The target is a BolA domain-containing protein from Pezizomycotina.

Target sequence: MDPRLPQTLSNLHINESTPATMASTSGELAETQRITPEVLKSKLIEKLEATHVEIDDKDGCGQMIEAIIVSPQFTKKTTLARHRLVNAALKEEIAAIHAWSPKCHTPEEWEKKKPQA

Starting minibinder sequence: SSSSFSEFSAEEIRFLREFLKSYPEDEVDDDEVLKRALSILKRVIRNPDLMRAFRRIIAEALGMTSPPSPEEADEYLSEIYDDIKRRLARRR

Structure prediction before any mutation:
């Protein structure tokens, strides 16, 4: 098992394969070079139809990020399935973050659990 | 050892990886699969070494760069465990 797992993972080359277009077009404008709370929110709204997003940079360095994500697409899904959706939507961004902790709620759940202490 | 107490077997690791990737799809509704998952999760609850291994398997299944915290893993475990019990009760 172990010899196969490392080879399979190394075949996937997750971050390094997508340099194809960014370097050649960076001369015009830096559109997606940085991971910011705004970029994360934008992608979550677009890809998951998020109705509310909060990004909390716990350590102030962008390496420990907690997020609250509210989306109707989480309806009838377990926490694990919700996190799979989020991680797929933010695949590139999450790779750059050391600790990523999403909390995923439906709009109905969020109405019940709005801000508390 | 026939009943590994402190480590998952290779077969159990493979099973958990597949289970966690597809759960809770409706097609993972085979009683044998659900009972096996429940049995494994019961051991994880009681054994810190197995919990540590479980957290790693979750991280791999989710494409995470680091494993979830013990608190997050416990929350995942509790929700999955309860849902499996509910599904088994319906399948009688």
């Amino acid at each position: 098992m172990d010899p196969r797992l490392p080879q399979t993972l190394s075949n996937l080359h997750i971050n390094e394969s997508t340099p194809a277009t960014m370097a050649s077009t960076s001369g015009e404008l830096a559109e997606t070079q940085r991971i910011t709370p705004e970029v994360l929110k934008s992608k979550l709204i677009e890809k998951l139809e998020a109705t509310h997003v909060e990004i909390d940079d716990k350590d102030g360095c962008g390496q420990m990020i907690e997020a609250i994500i509210v989306s109707p697409q989480f309806t009838k899904k377990t926490t694990l399935a919700r996190h799979r959706l989020v991680n797929a939507a933010l695949k590139e961004e999450i790779a750059a973050i050391h600790a990523w902790s999403p909390k995923c709620h439906t709009p109905e759940e969020w109405e019940k659990k709005k801000p508390q202490a | 050892s026939s009943s590994s107490f402190s480590e998952f077997s290779a077969e159990e690791i493979r099973f958990l990886r597949e289970f966690l990737k597809s759960y809770p799809e409706d097609e993972v509704d085979d009683d044998e699969v659900l009972k096996r998952a429940l049995s494994i999760l019961k051991r994880v609850i009681r054994n810190p070494d197995l919990m540590r291994a479980f957290r790693r398997i979750i991280a791999e299944a989710l494409g995470m760069t680091s494993p979830p915290s013990p608190e997050e893993a416990d929350e995942y475990l509790s929700e999955i465990y309860d849902d499996i019990k509910r599904r088994l009760a319906r399948r009688r």

Every structure here is predicted, and each verdict on binding is computed from the modelled interface rather than measured.

Q: What happens with Y76F, in helix 4 of the binder?

A: Predicted binding is reduced. Y76 rests against target T79, L80 and H83 and hydrogen-bonds to H83. Phenylalanine keeps the ring but lacks the hydroxyl, so losing that bond is a plausible cause, although the mutant cannot be placed reliably on the target. The starting design remains the current lead.

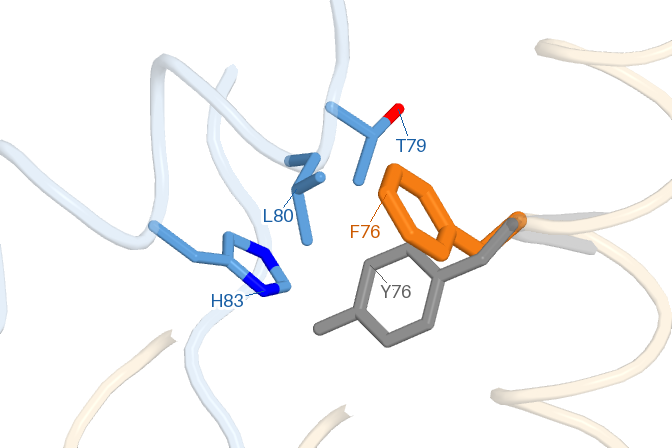
Y76F overlaid on the earlier design's pose, with the old side chain in gray, the new one in orange, and target T79, L80 and H83 in blue. Dashes in these pictures mark polar contacts in a single prediction; the text counts only contacts that most of the models share.

Q: What about combining L20F in helix 1, Y23F in the following loop and D83V in helix 4?

A: This design is predicted to bind more tightly. Binder positions 20 and 23 keep their backbone hydrogen bonds to target R84, and the larger F20 now reaches target L80. V83 grazes target T78, where aspartate had no steady contact. Elsewhere, binder E25 gains contact with target A81 and a salt bridge to R84, which also bonds to the backbone of binder A61. This comparison cannot divide the credit, and all three mutations enter the current lead.

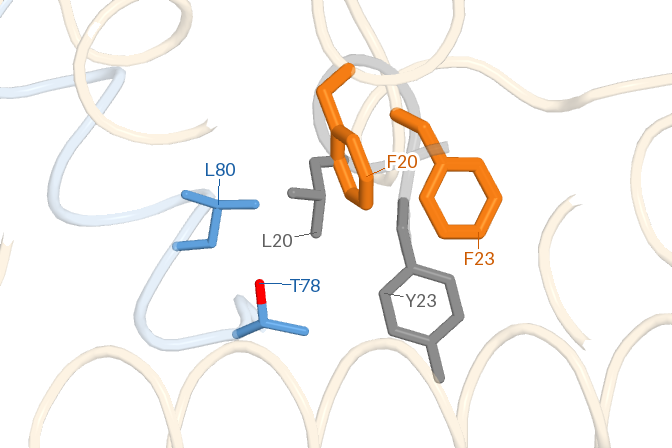
L20F and Y23F, shown with target T78 and L80.

Q: How does V83T, in helix 4, compare?

A: It is a poorer predicted binder, so valine stays. Either side chain only brushes target T78, and the contacts do not explain the difference. Threonine has a similar shape but carries a hydroxyl, which suggests that this binder position prefers a nonpolar residue.

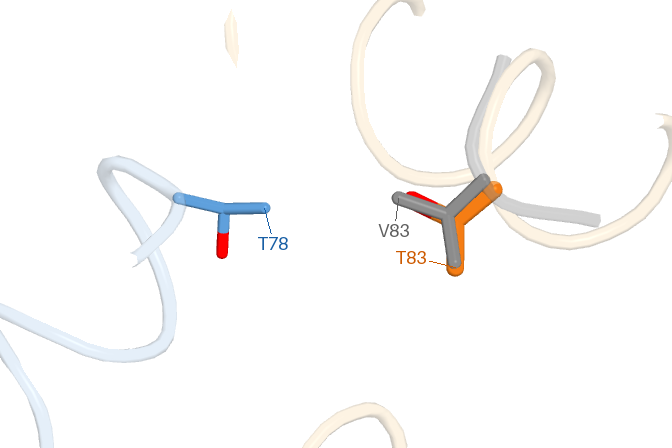
V83T beside target T78.

Q: Staying in helix 4, what does E79L do?

A: It is expected to reduce affinity greatly, and is dropped. Binder E79 lies against target T78 and T79, hydrogen-bonding to both the backbone and the side chain of T79. Leucine's side chain cannot accept hydrogen bonds, and the mutant has no dependable bound arrangement. The carboxylate probably anchors the binder at the start of this target helix.

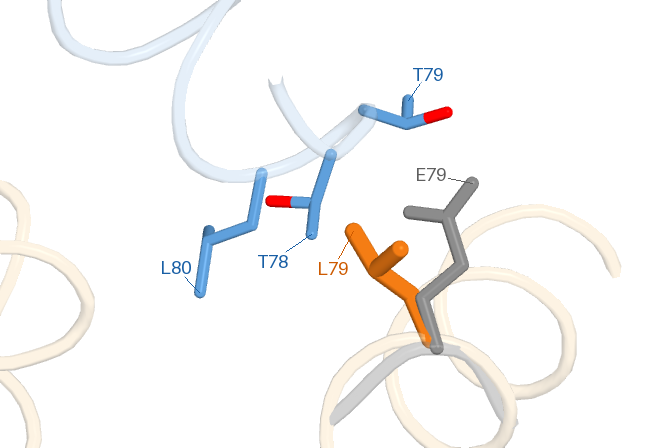
E79L overlaid on the earlier design's pose, with target T78, T79 and L80.

Q: What if F23Y returns tyrosine to the binder's loop?

A: The design is predicted to bind more weakly. The backbone hydrogen bond from F23 to target R84 gives way to a faint contact. Binder A61 also loses its bond to R84, and binder S66 its bond to the backbone of target H98. The added hydroxyl may shift the loop. This isolated reversal supports a contribution from F23, which is retained.

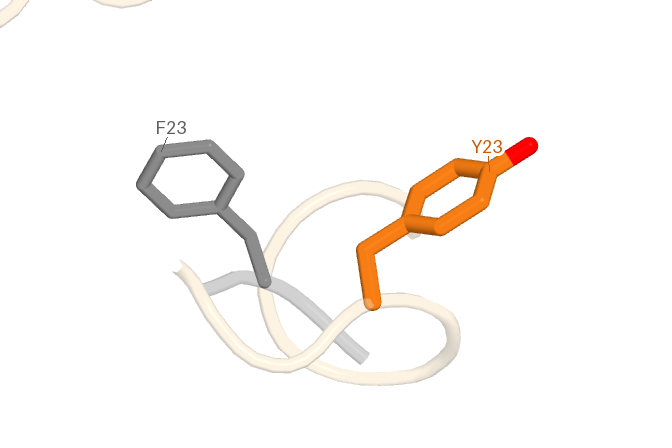
F23Y, with no target residue near enough to be drawn.

Q: How do K21D in helix 1, P24A in the loop and A61V in helix 3 fare together?

A: Predicted binding is essentially unchanged. D21 forms a salt bridge with target R84, which lysine only skimmed, and A24 meets target L80 where proline met T78. However, V61 lacks alanine's backbone bond to R84, binder F20 and F23 lose theirs too, and binder E25 leaves target A81. Gains and losses may cancel, and the current lead stays as it is.

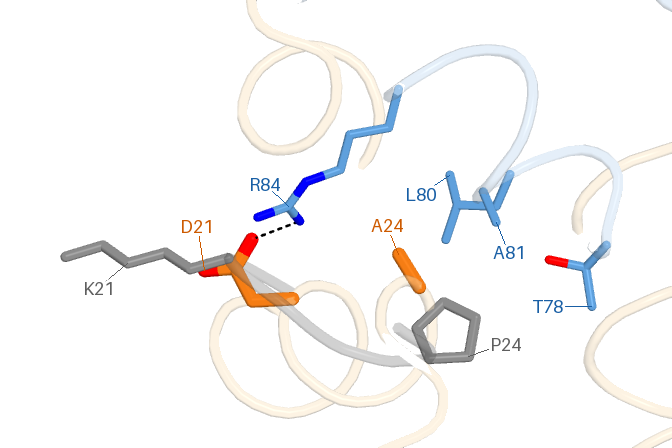
P24A and K21D, with target T78, L80, A81 and R84.

Q: What follows from E25Q, in the same binder loop?

A: Predicted binding is reduced. E25 sits against target A81 and R84 and forms a salt bridge with the arginine. Q25 hardly reaches R84, and binder P24 loses contact with target T78. Since glutamine is similar in size but neutral, the negative charge seems to matter, and E25 is kept.

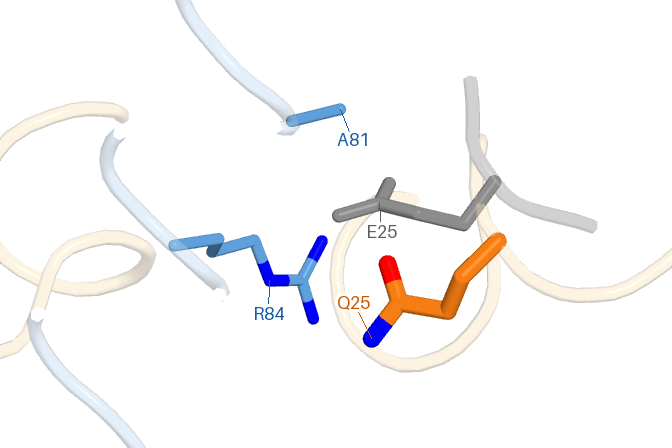
E25Q near target A81 and R84.

Q: Turning to helix 3, what is the effect of L62Y?

A: The mutation is expected to reduce affinity and is not adopted. Binder L62 nestles among target L80, H83 and R84, with its backbone bonded to N87. Tyrosine keeps all of these except H83. Binder G63 and M64 pick up target N87 and H83, respectively, but binder F20, S66 and E75 lose interactions with target L80, H98 and T79. The bulkier ring may alter how the whole binder sits.

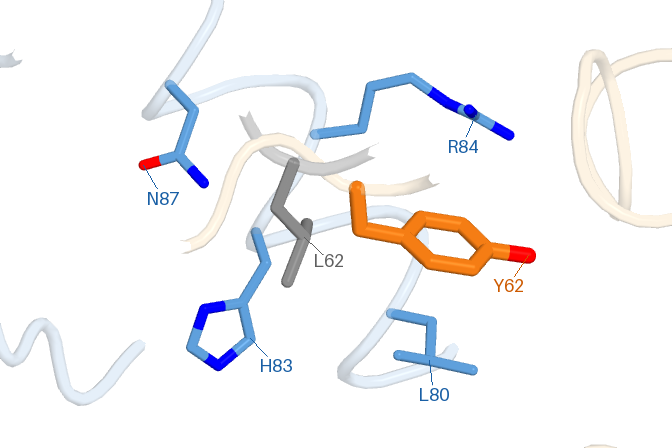
L62Y among target L80, H83, R84 and N87.

Q: And P24M, in the loop after helix 1?

A: This is a far poorer predicted binder, so proline remains. P24 leans on target T78, whereas the methionine design cannot be positioned with confidence. Alanine was tolerated here alongside other mutations, so methionine's length may matter more than the loss of proline's rigidity.

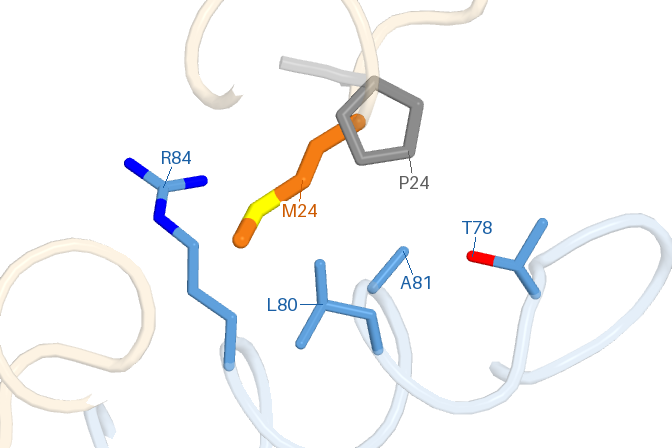
P24M with target T78, L80, A81 and R84.

Q: What does shortening a helix 4 side chain with E72D do?

A: Predicted binding is improved. Binder E72 hydrogen-bonds to target S101, while D72 instead forms a salt bridge with K103 on a target strand. The charge is the same, so the shorter side chain probably presents it more favorably to the lysine. E72D joins the current lead.

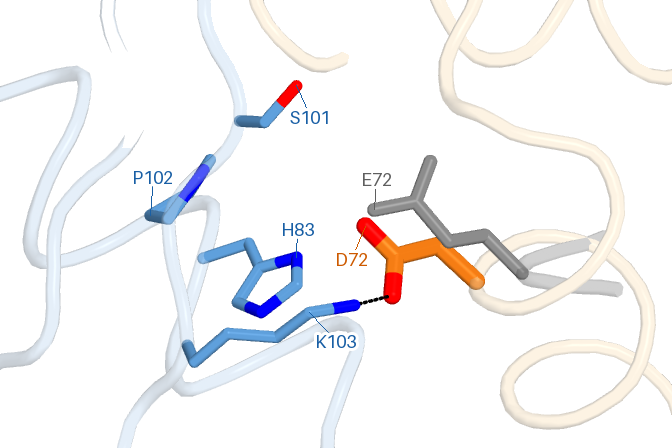
E72D with target H83, S101, P102 and K103.

Q: How does the design respond to I84T, further along helix 4?

A: It is predicted to bind more weakly, and isoleucine stays. Neither residue makes steady contact with the target, so the interface offers no direct explanation. A smaller, more polar side chain might weaken the binder's own packing.

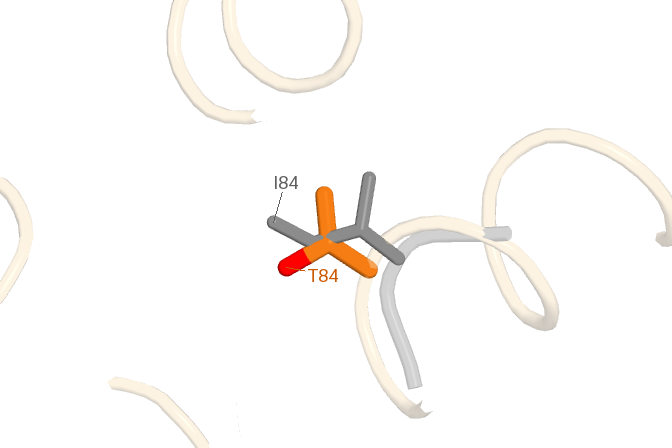
I84T, with no target residue close enough to appear.

Q: What happens with L62M, in helix 3?

A: Predicted binding is sharply reduced. M62 keeps leucine's contacts with target L80 and H83 and the backbone bond to N87, but no longer lies against R84. Binder S66 also loses its bond to target H98. Taken with the tyrosine result, this suggests that compact, branched leucine fits better than either a ring or a flexible chain. L62 is retained.

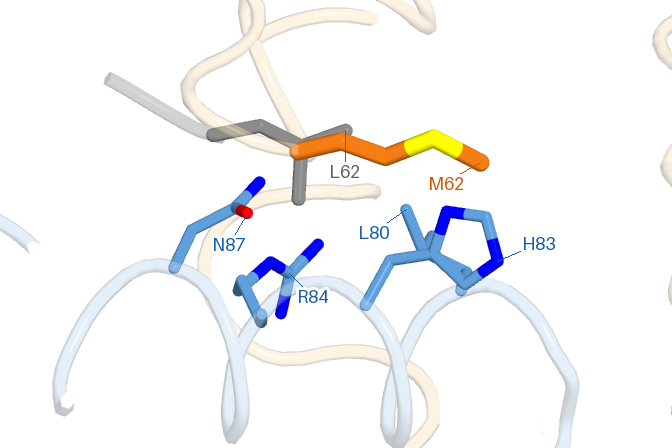
L62M among target L80, H83, R84 and N87.

Q: One turn earlier in that helix, what about I58Y?

A: The design is predicted to bind much more weakly and is set aside. I58 only grazes target L80, whereas Y58 presses against it, and binder T65 gains a bond to the backbone of target H98. Yet binder P24 loses target T78, and binder E25 loses both target A81 and its salt bridge to R84. The large ring seems to gain contact at the cost of displacing that loop.

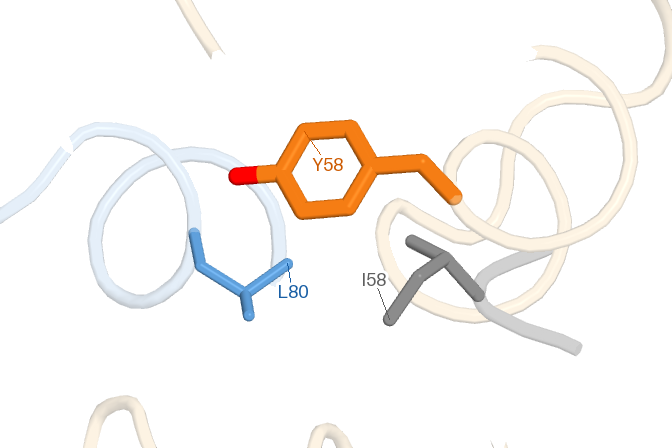
I58Y beside target L80.

Q: What comes of combining F20L, I58F and E75K, in helices 1, 3 and 4?

A: Together they are expected to reduce affinity greatly, and none is kept. In the current lead, F20 contacts target L80 and bonds through its backbone to R84, I58 brushes L80, and E75 touches and hydrogen-bonds to target T79. The mutant yields no trustworthy bound model. Lost packing, added bulk and reversed charge could each contribute, but their effects cannot be separated.

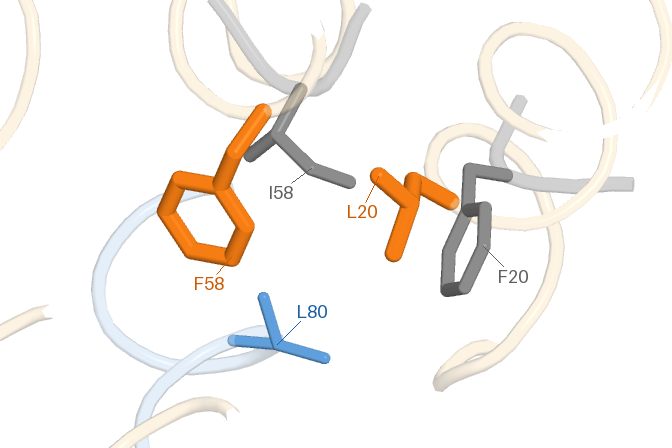
F20L and I58F with target L80.

Q: What is the effect of D72Q, in helix 4?

A: It makes a poorer predicted binder. Q72 settles against target H83, but the salt bridge from D72 to target K103 is gone. Of the residues tried here, only aspartate makes that ion pair, which probably explains its advantage. It stays in the current lead.

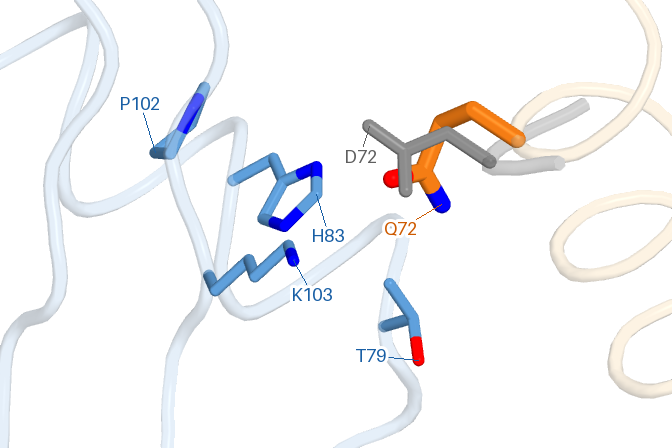
D72Q with target T79, H83, P102 and K103.

Q: How does A61V, in helix 3, fare by itself?

A: It is expected to enhance affinity and joins the current lead. Alanine and valine both make only slight contact with target R84 here, while binder T65 gains contact with target H98. Valine may subtly reposition the following loop, though the contacts leave the cause uncertain. Its earlier appearance came with K21D and P24A and without E72D, so its benefit may have been masked or may depend on context.

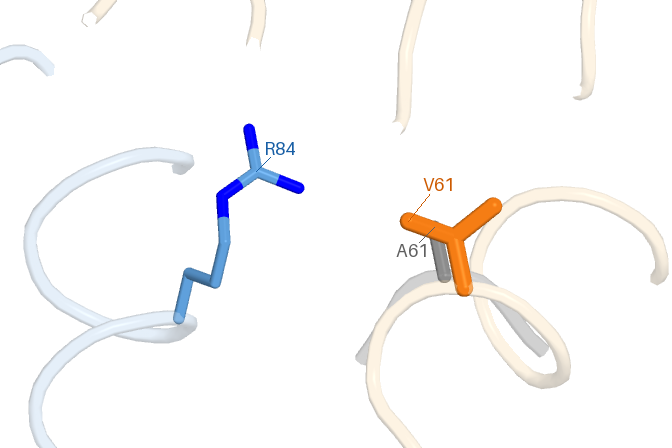
A61V beside target R84.

Q: What does S22R do, in the loop after helix 1?

A: Predicted binding is about the same. Serine and arginine alike scarcely reach target R84. Binder E25 gains packing against R84 while binder K21 loses its backbone bond to it, apparently an even trade. The mutation is not carried forward.

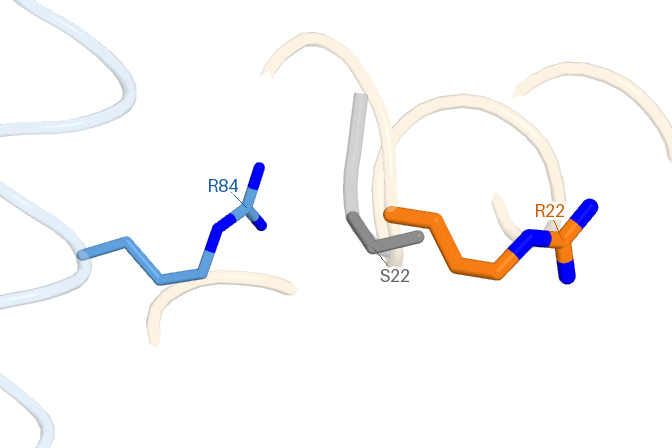
S22R beside target R84.

The best design overall carries L20F, Y23F, A61V, E72D and D83V, and is predicted to bind far more tightly than the starting design.

Final sequence: SSSSFSEFSAEEIRFLREFFKSFPEDEVDDDEVLKRALSILKRVIRNPDLMRAFRRIIAEVLGMTSPPSPEDADEYLSEIYDVIKRRLARRR

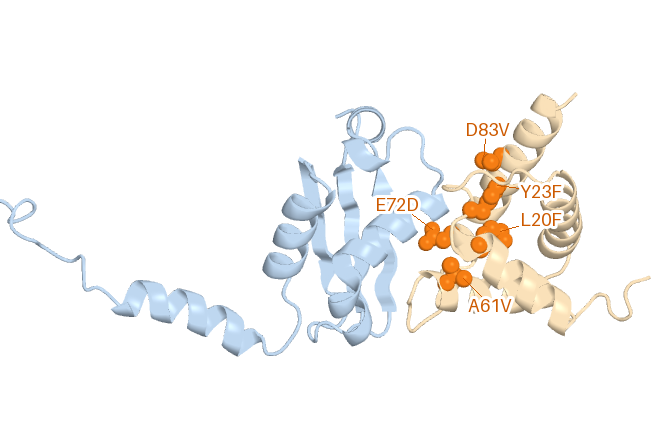
The final complex, with the target in pale blue, the binder in pale orange and the side chains that differ from the start as orange spheres.

The predictions favor a binder that covers target L80 and H83 with closely fitting side chains: leucine at binder position 62 and tyrosine, with its hydroxyl, at 76, joined on L80 by F20 and I80. Polar interactions surround this patch. Binder E79 and E75 hydrogen-bond to target T79, and a short acid at 72 pairs with target K103. Target R84 is held by the charge of binder E25 and by the binder's backbone at 20, 21 and 23, while binder T65 and S66 reach target H98.

Supporting binder positions do best in the models with nonpolar residues: phenylalanine at 23, proline at 24, valine at 61 and 83, and isoleucine at 84. The predictions argue against removing the acids at 25, 72 or 79, introducing hydroxyls at 23, 83 or 84, and placing methionine at 24 or 62 or tyrosine at 58 or 62.